How does an antibody grip a surface where helices with exposed arginines sit beside an acidic loop and patches of nonpolar side chains? Charges need partners, buried backbone needs hydrogen bonds, and nonpolar surfaces need a close fit. The target here is a bacterial excisionase family DNA-binding protein, and the binder is an antibody Fv.

Target: MSDELEVEPPQPVVNETPYAFSIENAALYTGSSVWEIRDALRRGDLTPSYRGTKIRIKRSELEAWVDAMPNERL

Starting design: VH: QVQLQQSGGGSVKPGGSLKLSCSASGFSIRGFNMSWVRQTPEKRLEWVASMFVDGDPDYPDTVKGRFTISRDTVKNIVYLQMSSLRSEDTAMYYCVRILTGSRYWGQGTTVTVSS VL: DVLLTQTPLSLPVSLGEQASISCRSSQSLLLSNGDQSLEWYLQKPGQSPKLLIYKASKRASGVPDRFSGSGSGTDFTLKISRVEAEDLGIYYCFQHYKPPYTFGGGTKLEIK

Predicted complex (target, then binder):
Amino acid sequence: MSDELEVEPPQPVVNETPYAFSIENAALYTGSSVWEIRDALRRGDLTPSYRGTKIRIKRSELEAWVDAMPNERL
Amino acid sequence: QVQLQQSGGGSVKPGGSLKLSCSASGFSIRGFNMSWVRQTPEKRLEWVASMFVDGDPDYPDTVKGRFTISRDTVKNIVYLQMSSLRSEDTAMYYCVRILTGSRYWGQGTTVTVSS
Amino acid sequence: DVLLTQTPLSLPVSLGEQASISCRSSQSLLLSNGDQSLEWYLQKPGQSPKLLIYKASKRASGVPDRFSGSGSGTDFTLKISRVEAEDLGIYYCFQHYKPPYTFGGGTKLEIK
């Protein structure tokens, strides 16, 4: 019963950073919260791309956004 | 070339309705936060609606429940449906594309609400 | 709600003089990421408003370097180092910190 149901295939080892990220993966990639990514989108600090109806964020956009963060504590 | 062409304004009596249109060319509205901002006859500027890239709208309490922002991403048009209009809604209404460091404003559409 | 108070309401200047316009916020506009969520706009007669300064101090594209913004938290200033005739109009500050997003009441820059 359960044995045949739970065999997962091995996941491929991904050695390359994706060109674009979901909101959730953008948060993981940058060490940000999902809320922070959504807030940046709503302010226009991040520009989305789309796959179908789903929001994607290009890596170049996301890295530029991270690079603009302050270097010192406020 | 980026353009925001507005239409749908006019004169109505209190309690009336109007639907403003903002037709975009040179870019897809789907990828941008879009807002409506109005300017009163006294030259005060007021934010009245936003449609965010995630598809959510937002409004100040002064228009919430009476105004609805919507968009047609196929026709590339942003709308402002205005209902239960009051004399204080008399203003020039601007459609605005929002991006950090950039604001692109439409030409404005006049709405007059008077007896 | 965030209230923005601009001073002065009217600012007569001579061409070539410096102009300074103040915007005071009823609460801090500092976002958690360190940005000051304050913008400055100029509306020339017969035109829609145009963005001059965003994030309190950054000039928008095409804005001459005689325009500068400064300040933090609740107190913000727009300076024009040498006023030119094309700078005449109404200046507004705007907060994009939290809804409802609000504008200041405006400062009219006019020639003496």
């Amino acid at each position: 019963m359960s044995d045949e149901l739970e065999v997962e295939p091995p996941q491929p080892v991904v050695n390359e950073t994706p060109y674009a990220f979901s909101i959730e993966n953008a948060a993981l990639y940058t060490g940000s919260s999902v809320w922070e990514i959504r807030d940046a989108l709503r302010r226009g600090d991040l520009t989305p791309s789309y796959r179908g109806t789903k929001i994607r964020i290009k890596r170049s956009e996301l890295e530029a956004w991270v690079d603009a963060m302050p270097n010192e504590r406020l | 070339q980026v353009q925001l062409q507005q239409s749908g304004g006019g004169s109505v009596k209190p309690g009336g309705s109007l639907k403003l249109s903002c037709s975009a060319s040179g870019f897809s509205i789907r990828g941008f936060n879009m807002s409506w901002v109005r300017q009163t006859p006294e030259k005060r500027l007021e934010w009245v609606a936003s449609m965010f890239v995630d598809g959510d709208p937002d409004y100040p309490d002064t228009v919430k429940g009476r105004f609805t922002i919507s968009r047609d991403t196929v026709k590339n048009i942003v709308y402002l449906q205005m209902s239960s209009l009051r004399s204080e809604d008399t203003a020039m209404y601007y459609c605005v594309r929002i991006l950090t460091g950039s604001r692109y404003w439409g030409q404005g559409t006049t709405v007059t609400v008077s007896s | 709600d965030v209230l923005l108070t601009q001073t002065p309401l009217s600012l007569p200047v001579s061409l070539g003089e410096q102009a300074s316009i103040s915007c005071r916020s009823s609460q801090s506009l500092l976002l958690s990421n360190g940005d000051q969520s304050l913008e400055w706009y100029l509306q020339k007669p017969g035109q829609s408003p145009k963005l001059l300064i965003y994030k309190a101090s950054k000039r928008a594209s095409g804005v001459p370097d005689r325009f500068s913004g400064s300040g933090s938290g609740t107190d913000f200033t727009l300076k024009i180092s040498r006023v030119e005739a094309e700078d005449l109009g109404i200046y507004y500050c705007f907060q994009h910190y939290k809804p409802p997003y609000t504008f200041g009441g405006g400062t009219k820059l006019e020639i003496k």

All structures and outcomes are computed predictions, with no experiment behind them. Each trial mutates the template, meaning the best design so far. Numbering runs sequentially along each chain and follows no antibody scheme.

## Trial 1

Does heavy-chain Arg30Tyr + light-chain Lys55Asn favor or disfavor binding? It is predicted to disfavor it. In the template, Arg30 of CDR-H1 rests against target Tyr50 and hydrogen-bonds to the backbone of target Gly52, while Lys55 of CDR-L2 forms a salt bridge with target Asp45. Both positive charges go, but the variant has no reliable pose to show which matters.

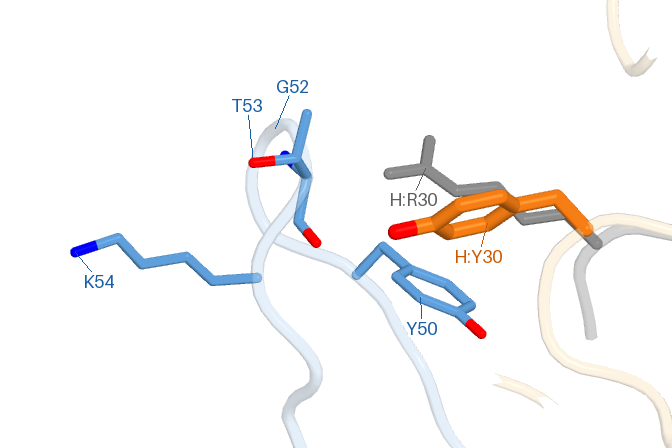
Heavy-chain Arg30Tyr is overlaid on the earlier pose near target Tyr50 and Gly52, with the old side chain gray, the new one orange and target residues blue. Throughout, dashed lines are the polar contacts of just the one model drawn; some don't hold up in repeat predictions, and the text doesn't count them.

## Trial 2

Does heavy-chain Gly31Glu + light-chain Lys55Ala bind more tightly or more loosely than the template? More loosely, by prediction. Gly31 only grazes target Pro48 and Tyr50, and alanine cannot replace the lysine's salt bridge. Again the pose is uncertain, leaving the cause open.

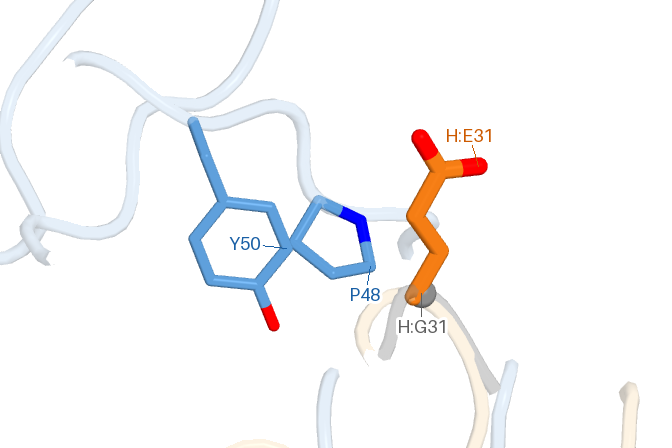
Heavy-chain Gly31Glu is overlaid on the earlier pose beside target Pro48 and Tyr50.

## Trial 3

Is the binder improved by heavy-chain Phe52Tyr + light-chain Asp35Phe? It appears so, with a large predicted gain. Asp35 of CDR-L1 sits near the like charge of target Asp45, whereas Phe35 packs against target Trp65, Ala68 and Met69. Tyr52 of CDR-H2 leans on target Arg42 as phenylalanine does.

Trading repulsion for nonpolar contact is the likelier explanation, though neither mutation is tested alone. The gain comes despite target Asp45 losing its bonds to light-chain Lys55 and heavy-chain Thr100. Both mutations enter the template.

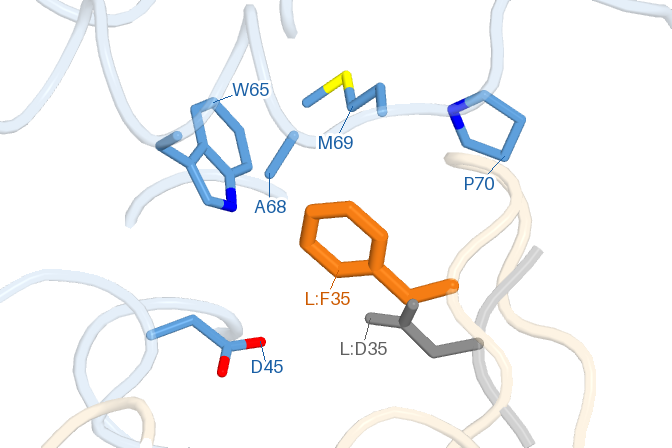
Light-chain Asp35Phe is shown with target Asp45, Trp65, Ala68 and Met69.

## Trial 4

Does heavy-chain Gly31Gln + Leu99Met strengthen binding? Yes, predicted binding is stronger. Gln31 adds a hydrogen bond to the backbone of target Pro48, which glycine has no side chain to make. In CDR-H3, Leu99 packs against target Thr47, but Met99 merely brushes target Gly44. The light-chain Lys55 salt bridge also returns, so the new bonds may outweigh the lost packing. Both mutations carry forward.

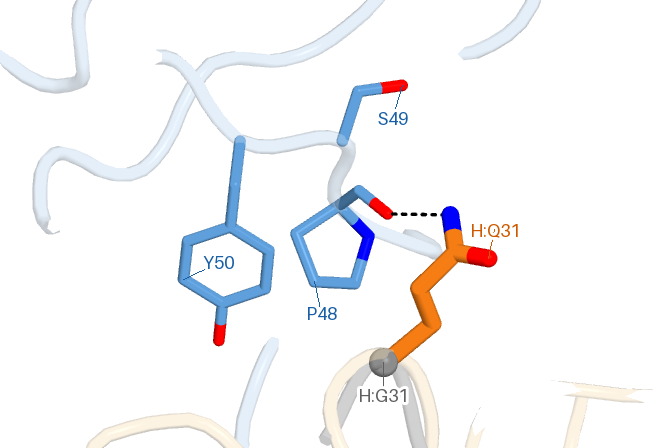
Heavy-chain Gly31Gln is shown with target Pro48, Ser49 and Tyr50.

## Trial 5

True or false: with heavy-chain Arg30Gln + light-chain Phe35Trp, the binder no longer matches the template? True, predicted binding is far weaker. Gln30 keeps the backbone hydrogen bond to target Tyr50 but loses the packing there and the bond to target Gly52. Trp35 still meets target Trp65 and Ala68, but exchanges target Met69 and Pro70 for Asp45. The larger ring may fit this patch less well.

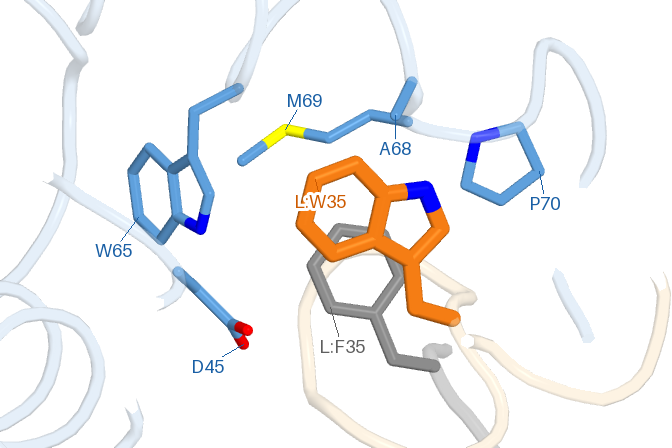
Light-chain Phe35Trp is shown with target Asp45, Trp65, Ala68, Met69 and Pro70.

## Trial 6

How does heavy-chain Asp54Asn + light-chain Leu31Lys affect binding? It strongly disfavors modelled binding. In the template, Asp54 of CDR-H2 pairs with target Arg42, and Leu31 of CDR-L1 lies against target Arg43. Removing a negative charge and adding a positive one plausibly suits these arginines poorly, but no dependable pose emerges.

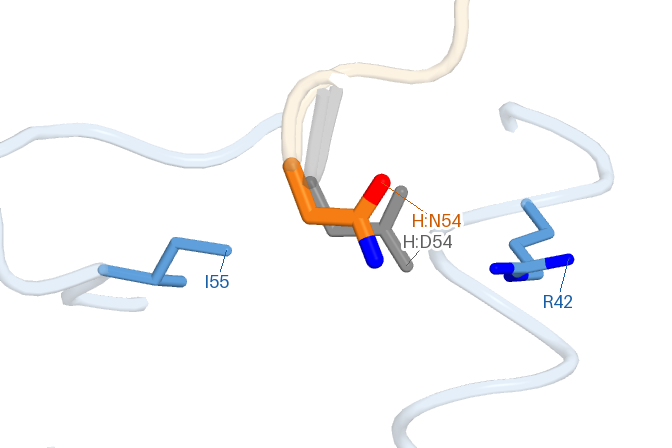
Heavy-chain Asp54Asn is overlaid on the earlier pose near target Arg42 and Ile55.

## Trial 7

Is binding tighter or looser with heavy-chain Asp54Leu + light-chain Gln36Gly? The prediction is looser. Leu54 replaces the salt bridge with packing against target Arg38 and Arg42. Gln36 only skims target Leu74, and glycine makes no lasting contact. Nearby, light-chain Asn33 loses target Met69 and light-chain Phe35 loses target Trp65, suggesting that glycine may unsettle CDR-L1.

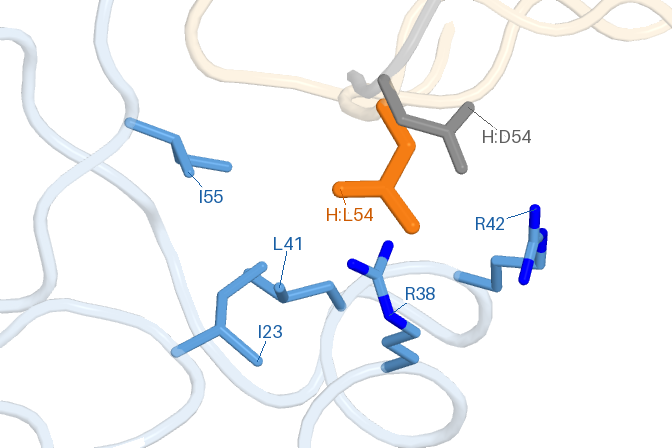
Heavy-chain Asp54Leu is shown with target Arg38, Leu41 and Arg42.

## Trial 8

Is heavy-chain Asp54Gln + light-chain Leu31Tyr an improvement? It appears not; predicted binding worsens. Gln54 gives up the bridge to target Arg42 and touches target Ile55. Tyr31 keeps the contact with target Arg43 and adds a hydrogen bond to target Asp39. The light-chain Lys55 salt bridge disappears too, and the new contacts apparently cannot make up the difference.

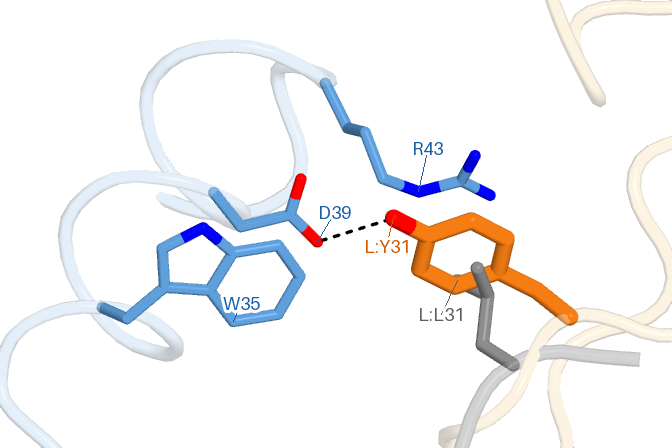
Light-chain Leu31Tyr is shown with target Trp35, Asp39 and Arg43.

## Trial 9

Does heavy-chain Gln31Tyr + light-chain Lys58Tyr strengthen binding? No, computed binding gets weaker. Gln31 and Lys58 hydrogen-bond to the target backbone, at Pro48 and Ala68 respectively. Tyr31 instead packs against target Ser49 and Tyr50, and Tyr58 hardly reaches target Ala68. Aromatic bulk seems a poor exchange for these bonds.

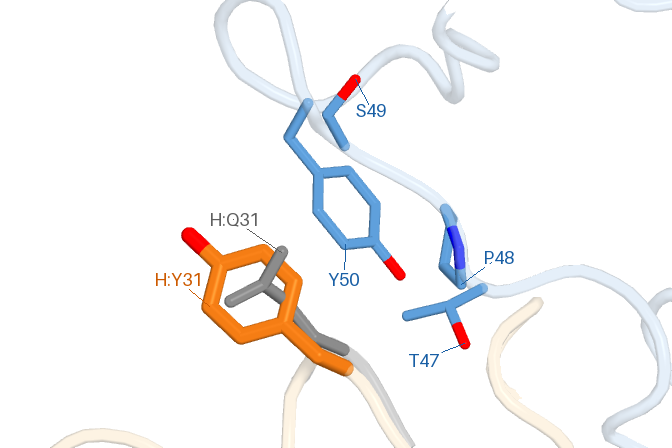
Heavy-chain Gln31Tyr is shown with target Pro48, Ser49 and Tyr50.

## Trial 10

True or false: heavy-chain Arg30His + Gln31Ser falls short of the template? True, it is predicted to bind less well. His30 preserves both contacts with target Tyr50 but drops the bond to target Gly52, and Ser31 drops the bond to target Pro48. Both shorter side chains may lack the reach. The light-chain Lys55 salt bridge is also lost.

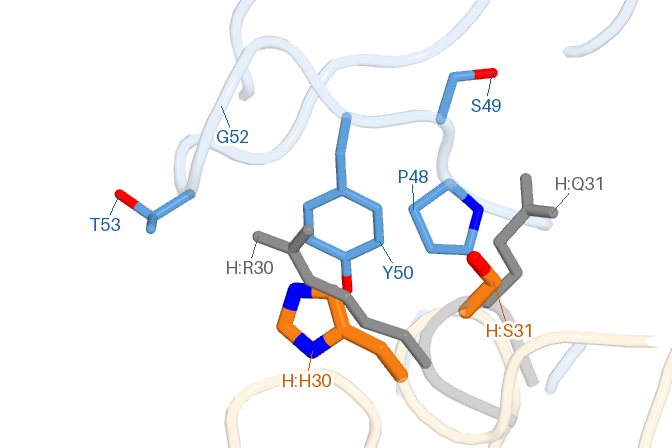
Heavy-chain Arg30His + Gln31Ser is shown with target Pro48, Tyr50 and Gly52.

## Trial 11

Does heavy-chain Asn33Gln + light-chain Leu31Lys favor or disfavor binding? The prediction is strongly unfavorable. Asn33 of CDR-H1 hydrogen-bonds to the backbone of target Leu41 and Arg42, where a longer amide might not fit. The pose is unreliable, however, and Leu31Lys, which brings a positive charge toward target Arg43, also appears in the large loss of trial 6.

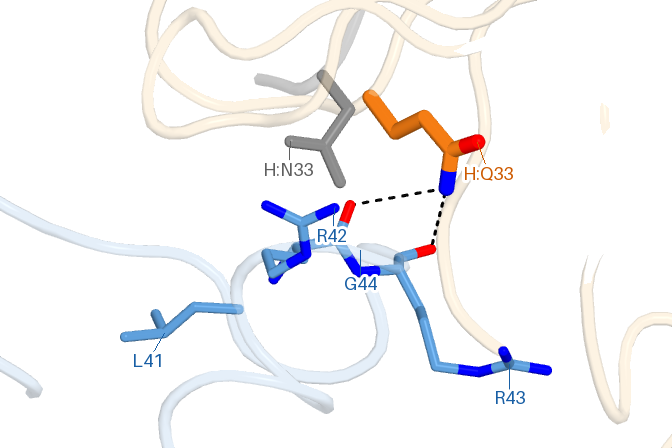
Heavy-chain Asn33Gln is shown with target Leu41, Arg42, Arg43 and Gly44.

## Trial 12

Does heavy-chain Asp54Ser + Asp56His tighten or loosen binding? It loosens predicted binding greatly. Both aspartates form salt bridges with target Arg42, whereas Ser54 just grazes target Tyr50 and His56 finds no stable partner. CDR-L3 gains hydrogen bonds to target Arg42 and Arg43, but these apparently cannot replace the charge pairing.

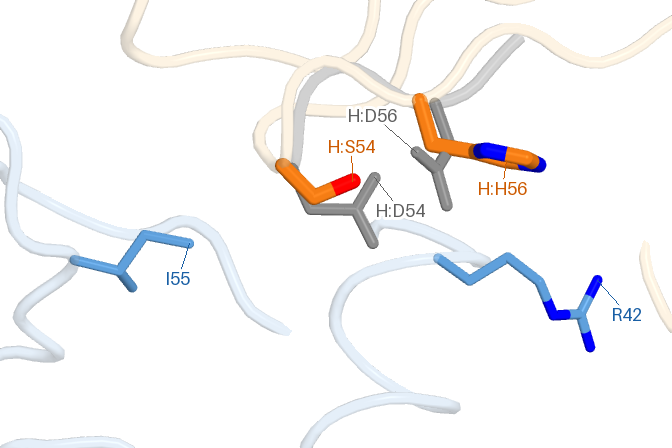
Heavy-chain Asp54Ser + Asp56His is shown with target Arg42 and Ile55.

## Trial 13

Is the binder improved by heavy-chain Asp54Leu + Asp56Glu? It appears not; predicted binding hardly changes, and the template stays. Glu56 maintains a salt bridge with target Arg42, while Leu54 trades its bridge for packing against target Arg38 and Leu41. Asp54 is thus replaceable in this setting, which hints that Gln36Gly contributes to the loss in trial 7.

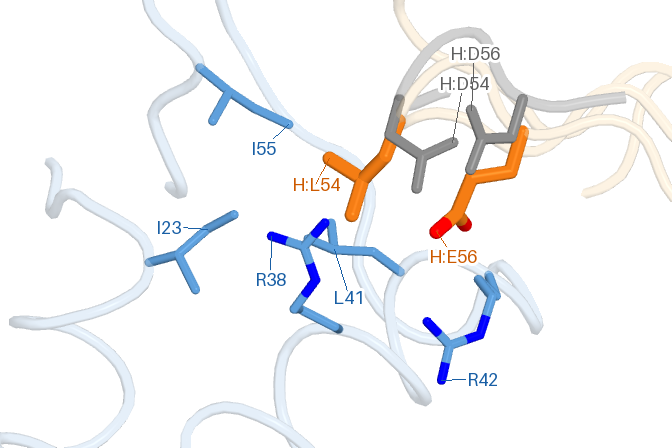
Heavy-chain Asp54Leu + Asp56Glu is shown with target Arg38, Leu41 and Arg42.

## Trial 14

Does heavy-chain Asn33Phe + light-chain Tyr97Phe strengthen binding? No, modelled binding is much weaker. Phe33 packs against target Arg43 but cannot make asparagine's hydrogen bonds to the target backbone. In CDR-L3, Phe97 retains tyrosine's backbone bond to target Arg43. That makes Phe33 the stronger suspect, although the light-chain Lys55 salt bridge also breaks.

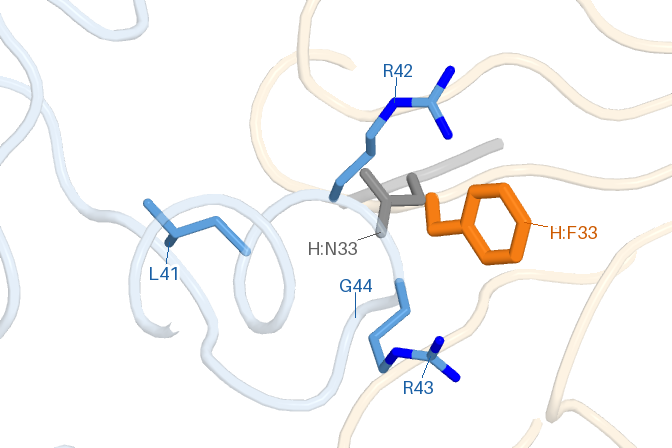
Heavy-chain Asn33Phe is shown with target Leu41, Arg42 and Arg43.

## Trial 15

True or false: heavy-chain Asn33Asp + light-chain Lys55Arg binds less well than the template? True, by a wide predicted margin. Aspartate resembles asparagine in size but cannot donate hydrogen bonds to backbone carbonyls, such as those of target Leu41 and Arg42. Arginine keeps the charge facing target Asp45 but changes its shape. Without a trustworthy pose, either could be responsible.

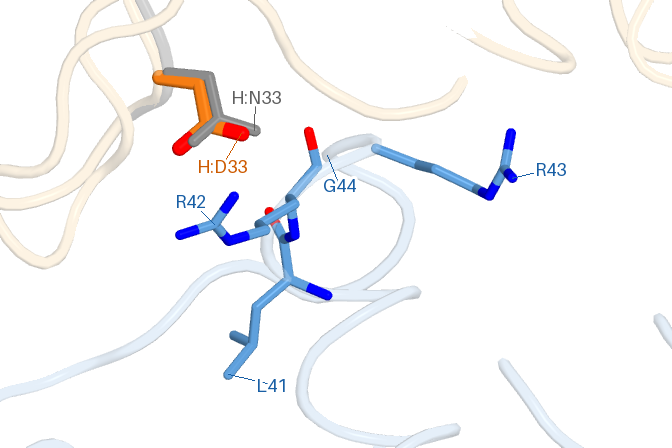
Heavy-chain Asn33Asp is overlaid on the earlier pose near target Leu41 and Arg42.

## Trial 16

Does heavy-chain Asn33Ser + Thr100Ser favor or disfavor binding? It favors predicted binding. Ser33 keeps the hydrogen bond to the backbone of target Arg42, while giving up the packing there and the bond to target Leu41. Ser100 preserves threonine's backbone-to-backbone bond with target Gly44, and heavy-chain Val53 loses its bond to target Tyr50. The contacts do not explain the gain, though smaller side chains may ease crowding. Both mutations are kept.

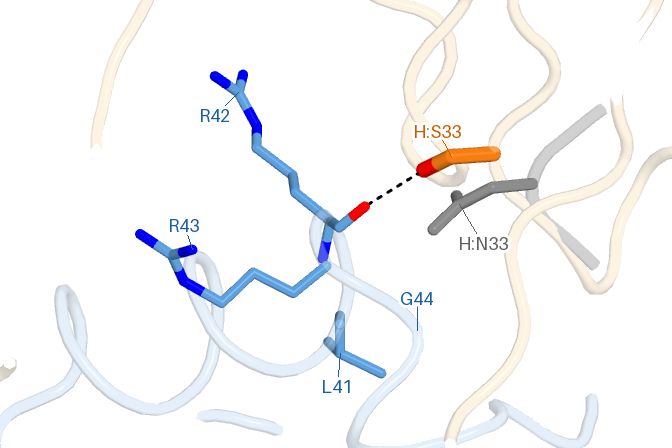
Heavy-chain Asn33Ser is shown with target Leu41, Arg42, Arg43 and Gly44.

## What the target wants

The best design combines heavy-chain Gly31Gln + Asn33Ser + Phe52Tyr + Leu99Met + Thr100Ser with light-chain Asp35Phe. Its interface is confidently modelled, and its predicted binding is far better than that of the starting design.

Final design: VH: QVQLQQSGGGSVKPGGSLKLSCSASGFSIRQFSMSWVRQTPEKRLEWVASMYVDGDPDYPDTVKGRFTISRDTVKNIVYLQMSSLRSEDTAMYYCVRIMSGSRYWGQGTTVTVSS VL: DVLLTQTPLSLPVSLGEQASISCRSSQSLLLSNGFQSLEWYLQKPGQSPKLLIYKASKRASGVPDRFSGSGSGTDFTLKISRVEAEDLGIYYCFQHYKPPYTFGGGTKLEIK

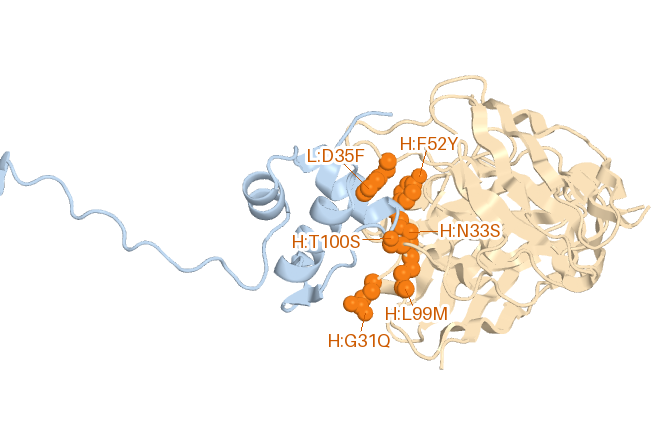
The final complex shows the target in pale blue, the binder in pale orange and side chains that differ from the start as orange spheres.

Because mutations come in pairs, individual preferences remain inferences. The predictions favor phenylalanine at light-chain 35, against target Trp65, Ala68, Met69 and Pro70. Around target Arg42, they favor an aromatic ring at heavy-chain 52 and acidic partners at heavy-chain 54 and 56, with leucine tolerated at 54 alongside glutamate at 56.

They also favor hydrogen bonds to the target backbone: heavy-chain Gln31 to Pro48, a small neutral donor at heavy-chain 33 to Arg42, and heavy-chain Ser100 to Gly44. Heavy-chain Arg30 is worth keeping against target Tyr50, as is light-chain Leu31 against target Arg43. Every variant replacing light-chain Lys55 fares worse, although its bridge to target Asp45 is not indispensable.

The predictions argue against an acid at light-chain 35 beside target Asp45, a lysine beside target Arg43, a larger or charged residue at heavy-chain 33, and removing both acids that face target Arg42.